A binder at this site must cover exposed hydrocarbon while accommodating the charges beside it. The target, a phage protein, presents a largely helical surface where alanine, isoleucine and leucine lie among acidic side chains and lysines.

Target sequence: MSDQKIDYFDGIRDHFSQLDTQIIEVPEWGLVGDKAIYCKPFNMLEKQKIFKGATNTDLIVLIDVIIEKALTKDGDKMFNATHILAFKTKADTNVIADVATKIMGTGNKDIEDNKKN

The starting minibinder, 91 residues long: SKEEEEAFDGFKRILLRGEVEDIGPEERKVLEKALKLNPEILEMVNEMIEEFEEDLAKNPSKEEKKEYKENIKFLKKLQKILEEIKKEQNQ

This is the structural model for those sequences.
Amino acid sequence: MSDQKIDYFDGIRDHFSQLDTQIIEVPEWGLVGDKAIYCKPFNMLEKQKIFKGATNTDLIVLIDVIIEKALTKDGDKMFNATHILAFKTKADTNVIADVATKIMGTGNKDIEDNKKN
Amino acid sequence: SKEEEEAFDGFKRILLRGEVEDIGPEERKVLEKALKLNPEILEMVNEMIEEFEEDLAKNPSKEEKKEYKENIKFLKKLQKILEEIKKEQNQ
């Protein structure tokens, strides 16, 4: 059998695989150094699952972003569904928003740099 | 499996909304599938209730106490529904 014809998707796949894991420190939660949050870029299925037509400013969505994407250094999920109500009642909303925003920005390095004119 | 993960996601969505009045017939169907494929969900709910009850015992502020009680109320409704489903599924 001959090989399949040229897979034009290879470049897309290669680019996605090369995006770096981001390290997010959250001193307010003691998550620094080896305990920092690690995250990988979203793919479209993950975004569709988490957002389901909602905007990224919905506070409930921000918790879901953290639950689904925050990893330990070893690649395990740092949080799980049992933490949801604790996030809603025991965590600073501003810190949740900051962390979720950084997670959502993973993989967008230097593309929209607006440092100055 | 993908099927187990999808069913668990439905349970997670109910926790994310966290409103007692939002648990209606459609949410019950979600919970039926979730419990069938992920039996540990009932134990998870029990543990969350216990954790918030322990938090109430730690002399929280008046506002924290109100919030913890609302979480317990929601979780206990969820627990009751899951126990009813478990009983029905044993038929």

All structures and binding effects here are computed, not measured. Each design makes swaps in the baseline, the best binder so far, and they carry forward only if it improves on that baseline.

Arg13Phe/Phe52Leu changes a helix 1 arginine that bonds to target Asp64 and the Lys49 backbone, and a helix 3 ring resting on target Leu85 and Lys90. Against the baseline, predicted binding is weaker. Neither replacement keeps a steady contact, so lost polar bonds, lost packing or both may be responsible.

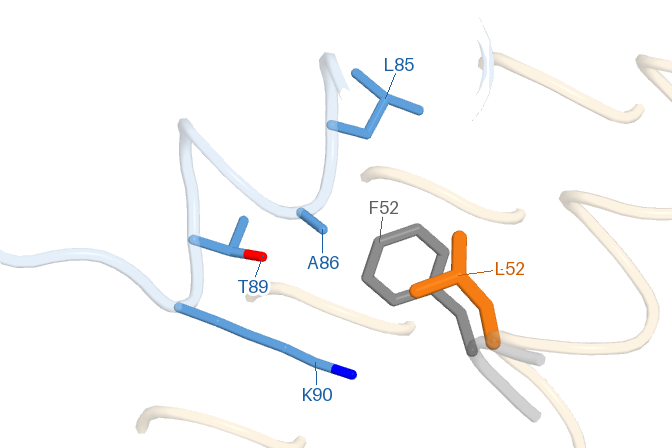
Phe52Leu beside target Leu85, Ala86, Thr89 and Lys90, with the old side chain gray, the new one orange and target residues blue. In every panel, a dashed line is a polar contact in that particular model; the text goes by what most predictions agree on, which may be fewer bonds.

Leu16His/Met48Leu replaces a helix 1 leucine lying against target Ile60, Ile63, Asp64 and Ile84, and a helix 3 methionine on target Thr82. The computed outcome is a large loss relative to the baseline. No reliable bound arrangement emerges. Polar histidine plausibly suits the isoleucine cluster poorly, though either swap could contribute.

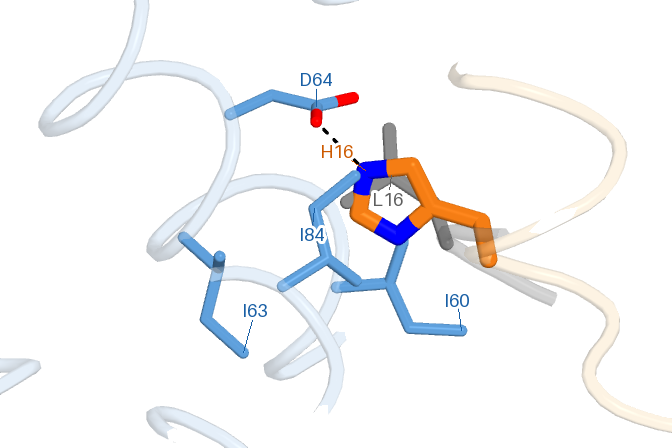
Leu16His among target Ile60, Ile63, Asp64 and Ile84.

Phe8Tyr/Met44Gln alters a helix 1 contact with target Ala81 and a helix 3 contact with target Thr82. This binder is predicted to outbind the baseline and takes its place. Both residues keep their partners, so the contacts offer no clear explanation, although polar tips may suit partly exposed positions.

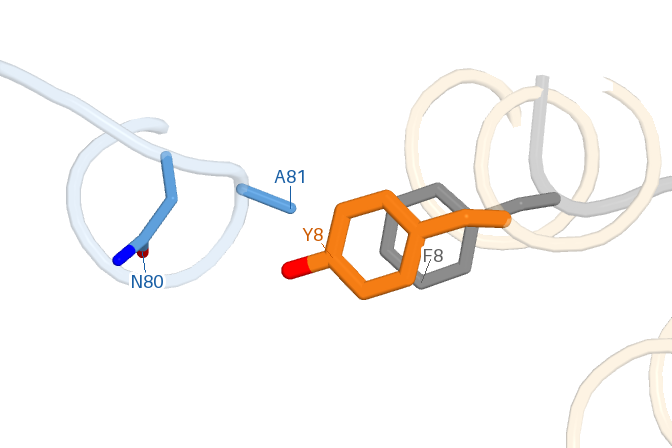
Phe8Tyr near target Asn80 and Ala81.

Arg13Asn/Leu16Phe changes the arginine paired with target Asp64 and the leucine on target Ile60 and Ile84. Modelled binding is weaker than the baseline's. Asn13 hydrogen-bonds to target Lys52, while Phe16 keeps the leucine's partners and adds target Ile63. The lost salt bridge or the bulkier ring may outweigh these additions.

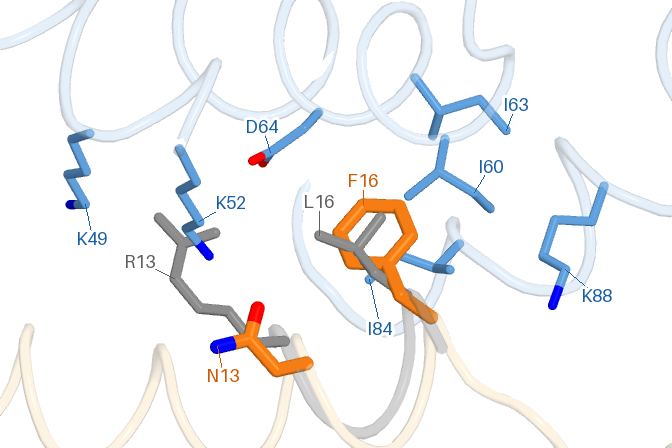
Arg13Asn/Leu16Phe with target Lys49, Lys52, Ile60, Ile63, Asp64 and Ile84.

Leu15Phe/Ile23Leu enlarges a helix 1 residue touching target Ala81 and Ile84, and changes a loop residue with no lasting target contact. The predicted result is a gain, and both swaps join the baseline. Phe15 additionally reaches target Thr82 and Leu85, and its backbone bonds to target Lys88. Binder Gln44 shifts to target Asn80, and binder Arg13 loses its salt bridge. The ring's broader coverage is a likely cause, though not an isolated one.

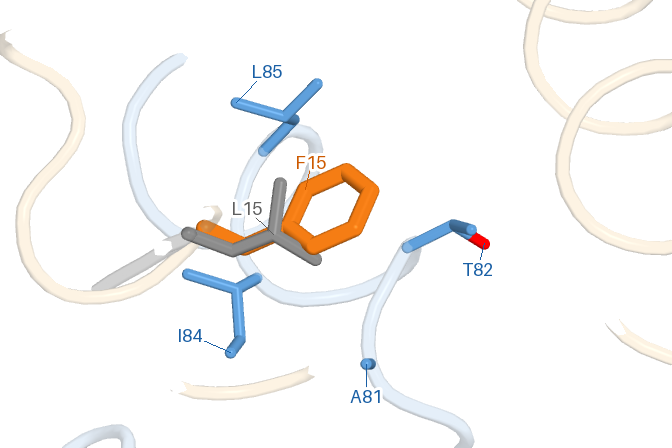
Leu15Phe against target Ala81, Thr82, Ile84 and Leu85.

Lys12Gln/Leu75Trp replaces the helix 1 lysine bridging target Asp64 and Glu68, and a helix 4 leucine on target Leu85. The design is expected to fall far short of the baseline. It cannot be placed with confidence. Neutral glutamine cannot form those salt bridges, and tryptophan may crowd the interface.

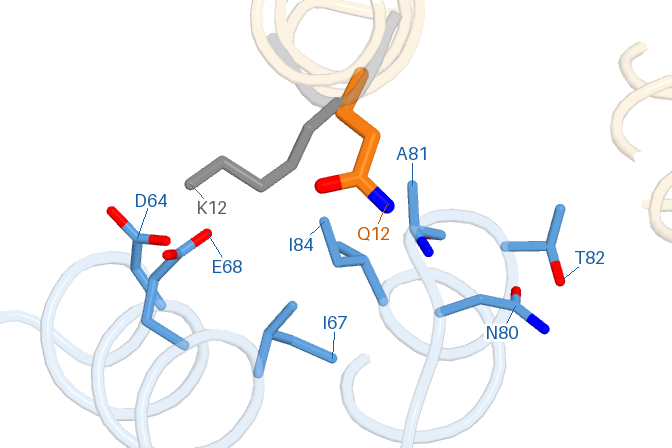
Lys12Gln, overlaid on the earlier design's pose, near target Asp64, Glu68, Ala81 and Ile84.

Tyr8Gln/Phe11Leu removes two helix 1 rings: Tyr8, currently without a steady partner, and Phe11, which touches target Ala81. Compared with the baseline, predicted binding is weaker. Leu11 still meets that alanine, but binder Lys12, Gln44 and Met48 each lose a contact, suggesting that one or both rings help seat their neighbours.

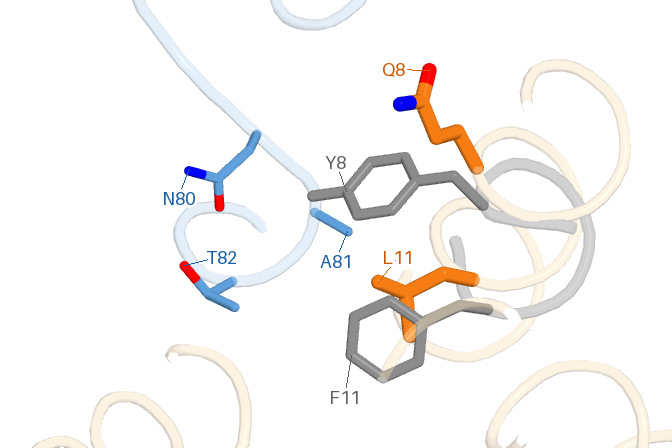
Tyr8Gln/Phe11Leu beside target Asn80, Ala81 and Thr82.

Phe15Met/Gln44Met exchanges the ring spanning target Ala81, Thr82, Ile84 and Leu85, and the glutamine on target Asn80. The computed effect on binding is a large loss. Met15 gives up target Thr82 and the backbone bond to target Lys88, while Met44 returns to Thr82. A flexible chain probably covers this patch less well than a flat ring.

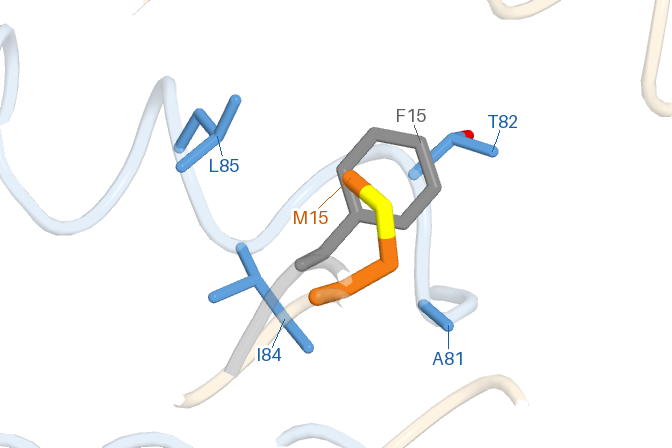
Phe15Met against target Ala81, Thr82, Ile84 and Leu85.

Phe11Ser/Glu51Ala shrinks the ring on target Ala81 and a helix 3 glutamate that only grazes target Lys90. This binder is predicted to underperform the baseline badly. Its placement is uncertain. Serine likely leaves a packing gap, and removing the acid may lessen attraction to the lysine.

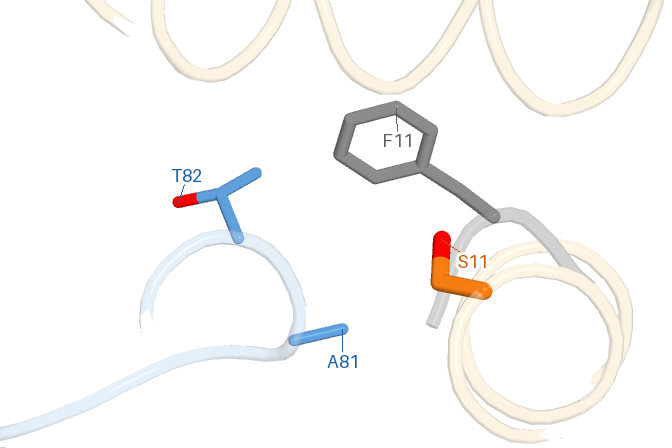
Phe11Ser near target Ala81 and Thr82.

Phe15Leu/Phe74Leu trims two rings, on helices 1 and 4, that both touch target Leu85. Modelled affinity is lower than the baseline's. Leu15 no longer reaches target Thr82, and Leu74 has no stable target contact, so reduced coverage is the probable cost.

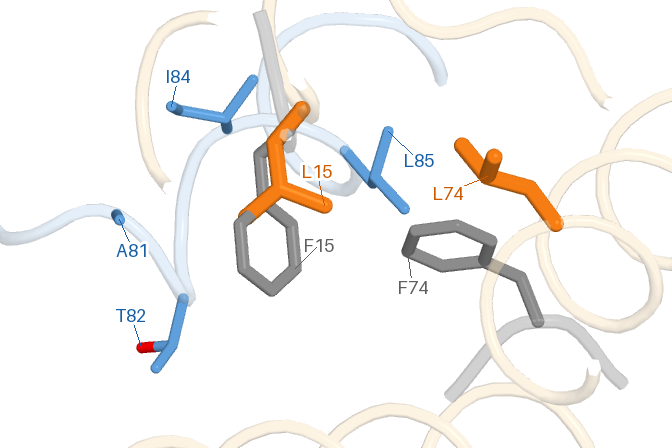
Phe15Leu/Phe74Leu with target Ala81, Thr82, Ile84 and Leu85.

Phe15Leu/Gln44Met restores two starting residues in place of the ring over target Thr82 and Leu85 and the amide beside target Asn80. The predicted outcome is a loss. Leu15 touches only target Ala81 and Ile84, and Met44 sits on target Thr82. The setback is smaller than with Phe15Met/Gln44Met, suggesting that leucine serves position 15 better than methionine does.

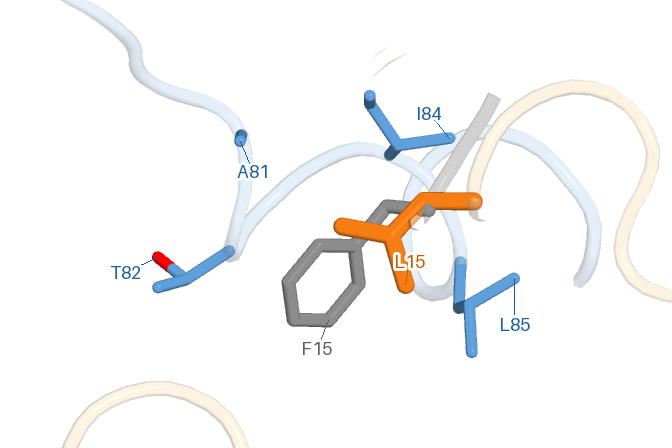
Phe15Leu against target Ala81, Thr82, Ile84 and Leu85.

Tyr8Leu/Asp55Glu replaces the tyrosine that lacks a steady partner and lengthens the helix 3 acid paired with target Lys90. The design is expected to bind far less well than the baseline. Glu55 keeps the salt bridge, but binder Asp9 loses target Lys49 and binder Phe52 loses target Lys90. The binder may sit differently, though these contacts hardly explain so large a drop.

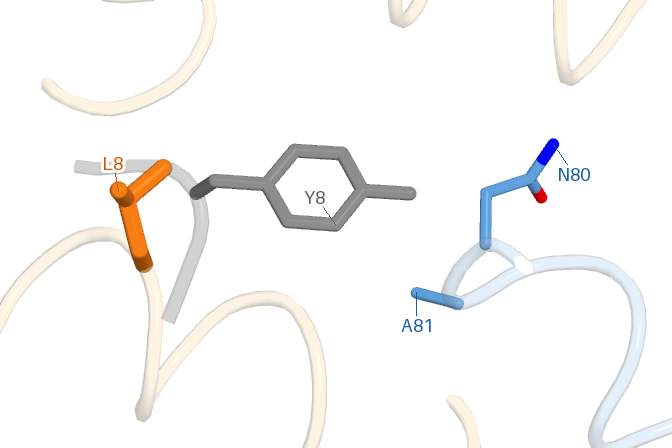
Tyr8Leu near target Asn80 and Ala81.

Val30Met/Met48Ile changes a helix 2 valine with no regular target contact and the methionine on target Thr82 and His83. Against the baseline, computed binding is much weaker. No dependable complex results. Branched isoleucine may lack the necessary reach, or Met30 may disturb the binder's own packing.

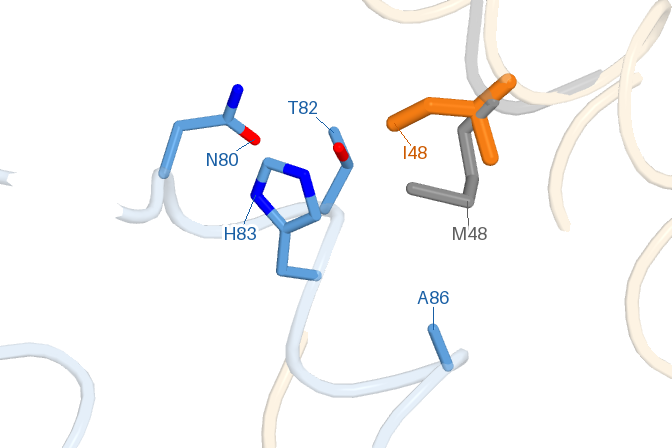
Met48Ile, overlaid on the earlier design's pose, near target Asn80, Thr82, His83 and Ala86.

Phe11Asn/Lys12His replaces two helix 1 neighbours, the ring on target Ala81 and the lysine paired with target Asp64 and Glu68. Relative to the baseline, the predicted outcome is a heavy loss. The bound position is too uncertain for contacts to be assigned. Asparagine probably covers the alanine poorly, and histidine, shorter than lysine and mostly neutral, is unlikely to bridge both acids.

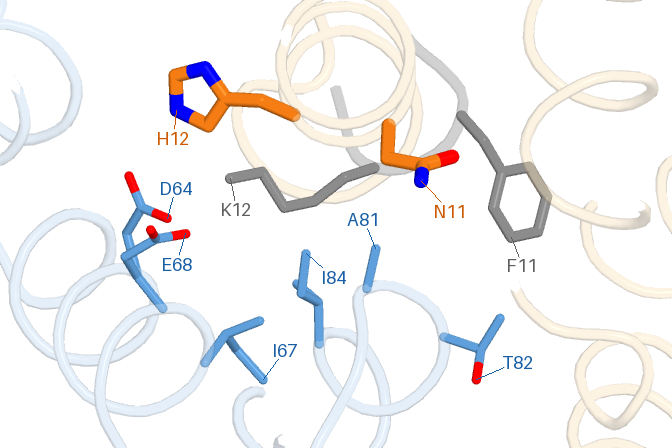
Phe11Asn/Lys12His with target Asp64, Ile67, Glu68, Ala81, Thr82 and Ile84.

Val45Thr/Ile85Ala alters a helix 3 valine that brushes target Thr82 and a helix 4 isoleucine without a steady target partner. This design is predicted to outbind the baseline and replaces it. Thr45 still only brushes the threonine, binder Ala85 gains no partner, and the backbone bond to target Lys88 passes from binder Leu16 to Arg17. The contacts leave the improvement unexplained.

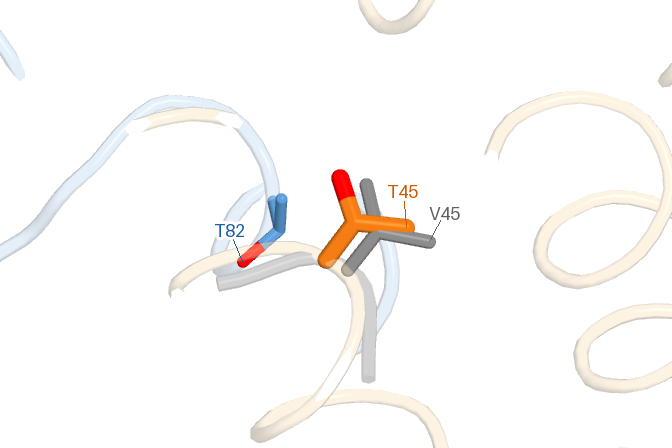
Val45Thr beside target Thr82.

Gln44Met/Asn71Thr changes the glutamine on target Asn80 and a helix 4 asparagine that touches target Leu85 and hydrogen-bonds to target Thr89. Modelled binding is far weaker than the baseline's. Met44 moves to target Thr82, and Thr71 keeps the leucine contact but loses the hydrogen bond. Binder Tyr8 and Phe15 both leave target Ala81, with the tyrosine bonding to target Glu68 and Lys77 instead. The missing Thr89 bond and the thinner cover over the alanine may both contribute.

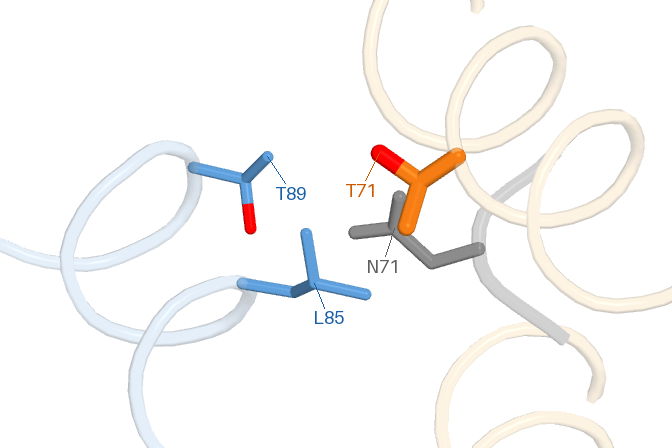
Asn71Thr near target Leu85 and Thr89.

Phe15Ile/Arg17Ser replaces the ring across target Ala81, Thr82, Ile84 and Leu85, and a loop arginine whose backbone bonds to target Lys88. The computed result is a large loss against the baseline. No trustworthy placement is found. Serine could in principle make the same backbone bond, which makes the lost ring the likelier cause, though the two effects are not separated.

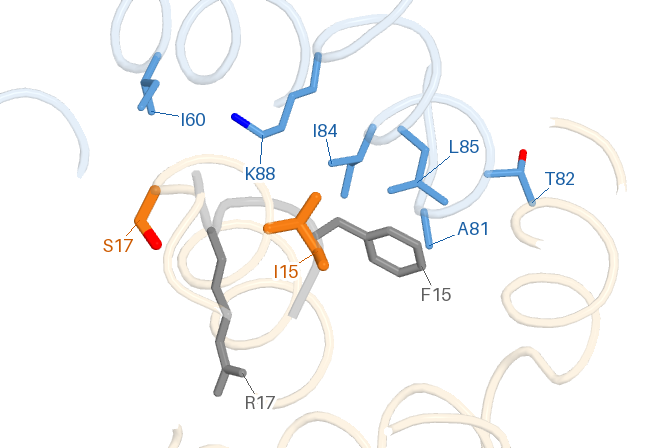
Phe15Ile/Arg17Ser with target Ile60, Ala81, Thr82, Ile84, Leu85 and Lys88.

The best design overall carries Phe8Tyr/Leu15Phe/Ile23Leu/Met44Gln/Val45Thr/Ile85Ala. It is predicted to bind far better than the starting minibinder, and its interface is modelled with confidence.

Final sequence: SKEEEEAYDGFKRIFLRGEVEDLGPEERKVLEKALKLNPEILEQTNEMIEEFEEDLAKNPSKEEKKEYKENIKFLKKLQKILEEAKKEQNQ

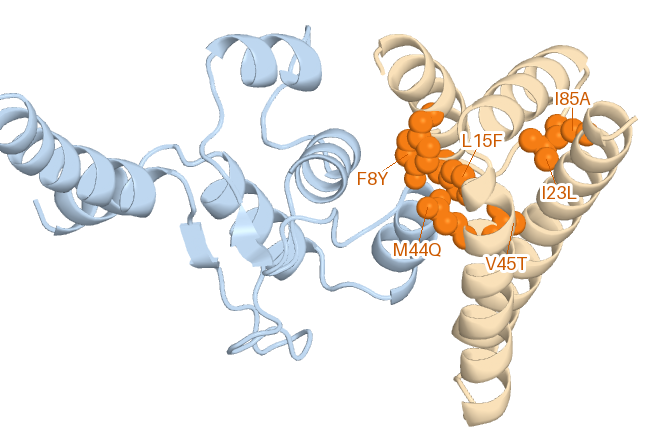
The final complex, with the target pale blue, the binder pale orange and side chains that differ from the start as orange spheres.

The predictions favor broad nonpolar cover over target Ala81, Thr82, Ile84 and Leu85. Binder Phe15 spans that patch, with Tyr8 and Phe11 on the alanine, and Phe52, Phe74 and Leu75 on the leucine. To either side, they favor a leucine at binder position 16, against target Ile60 and Ile84, and a long, unbranched methionine at 48, over target Thr82, His83 and Ala86.

Around this core, the favored design offers matched polar partners: binder Lys12 between target Asp64 and Glu68, binder Asp55 on target Lys90, amides at positions 44 and 71 for target Asn80 and Thr89, and backbone at 15 and 17 for target Lys88.

The predictions argue against trading the rings for smaller or aliphatic side chains, removing the charge at 12, putting polar residues at 11 or 16, branching the side chain at 48, or returning methionine to 44. Every swap was made alongside another, so each of these preferences remains an inference about its position.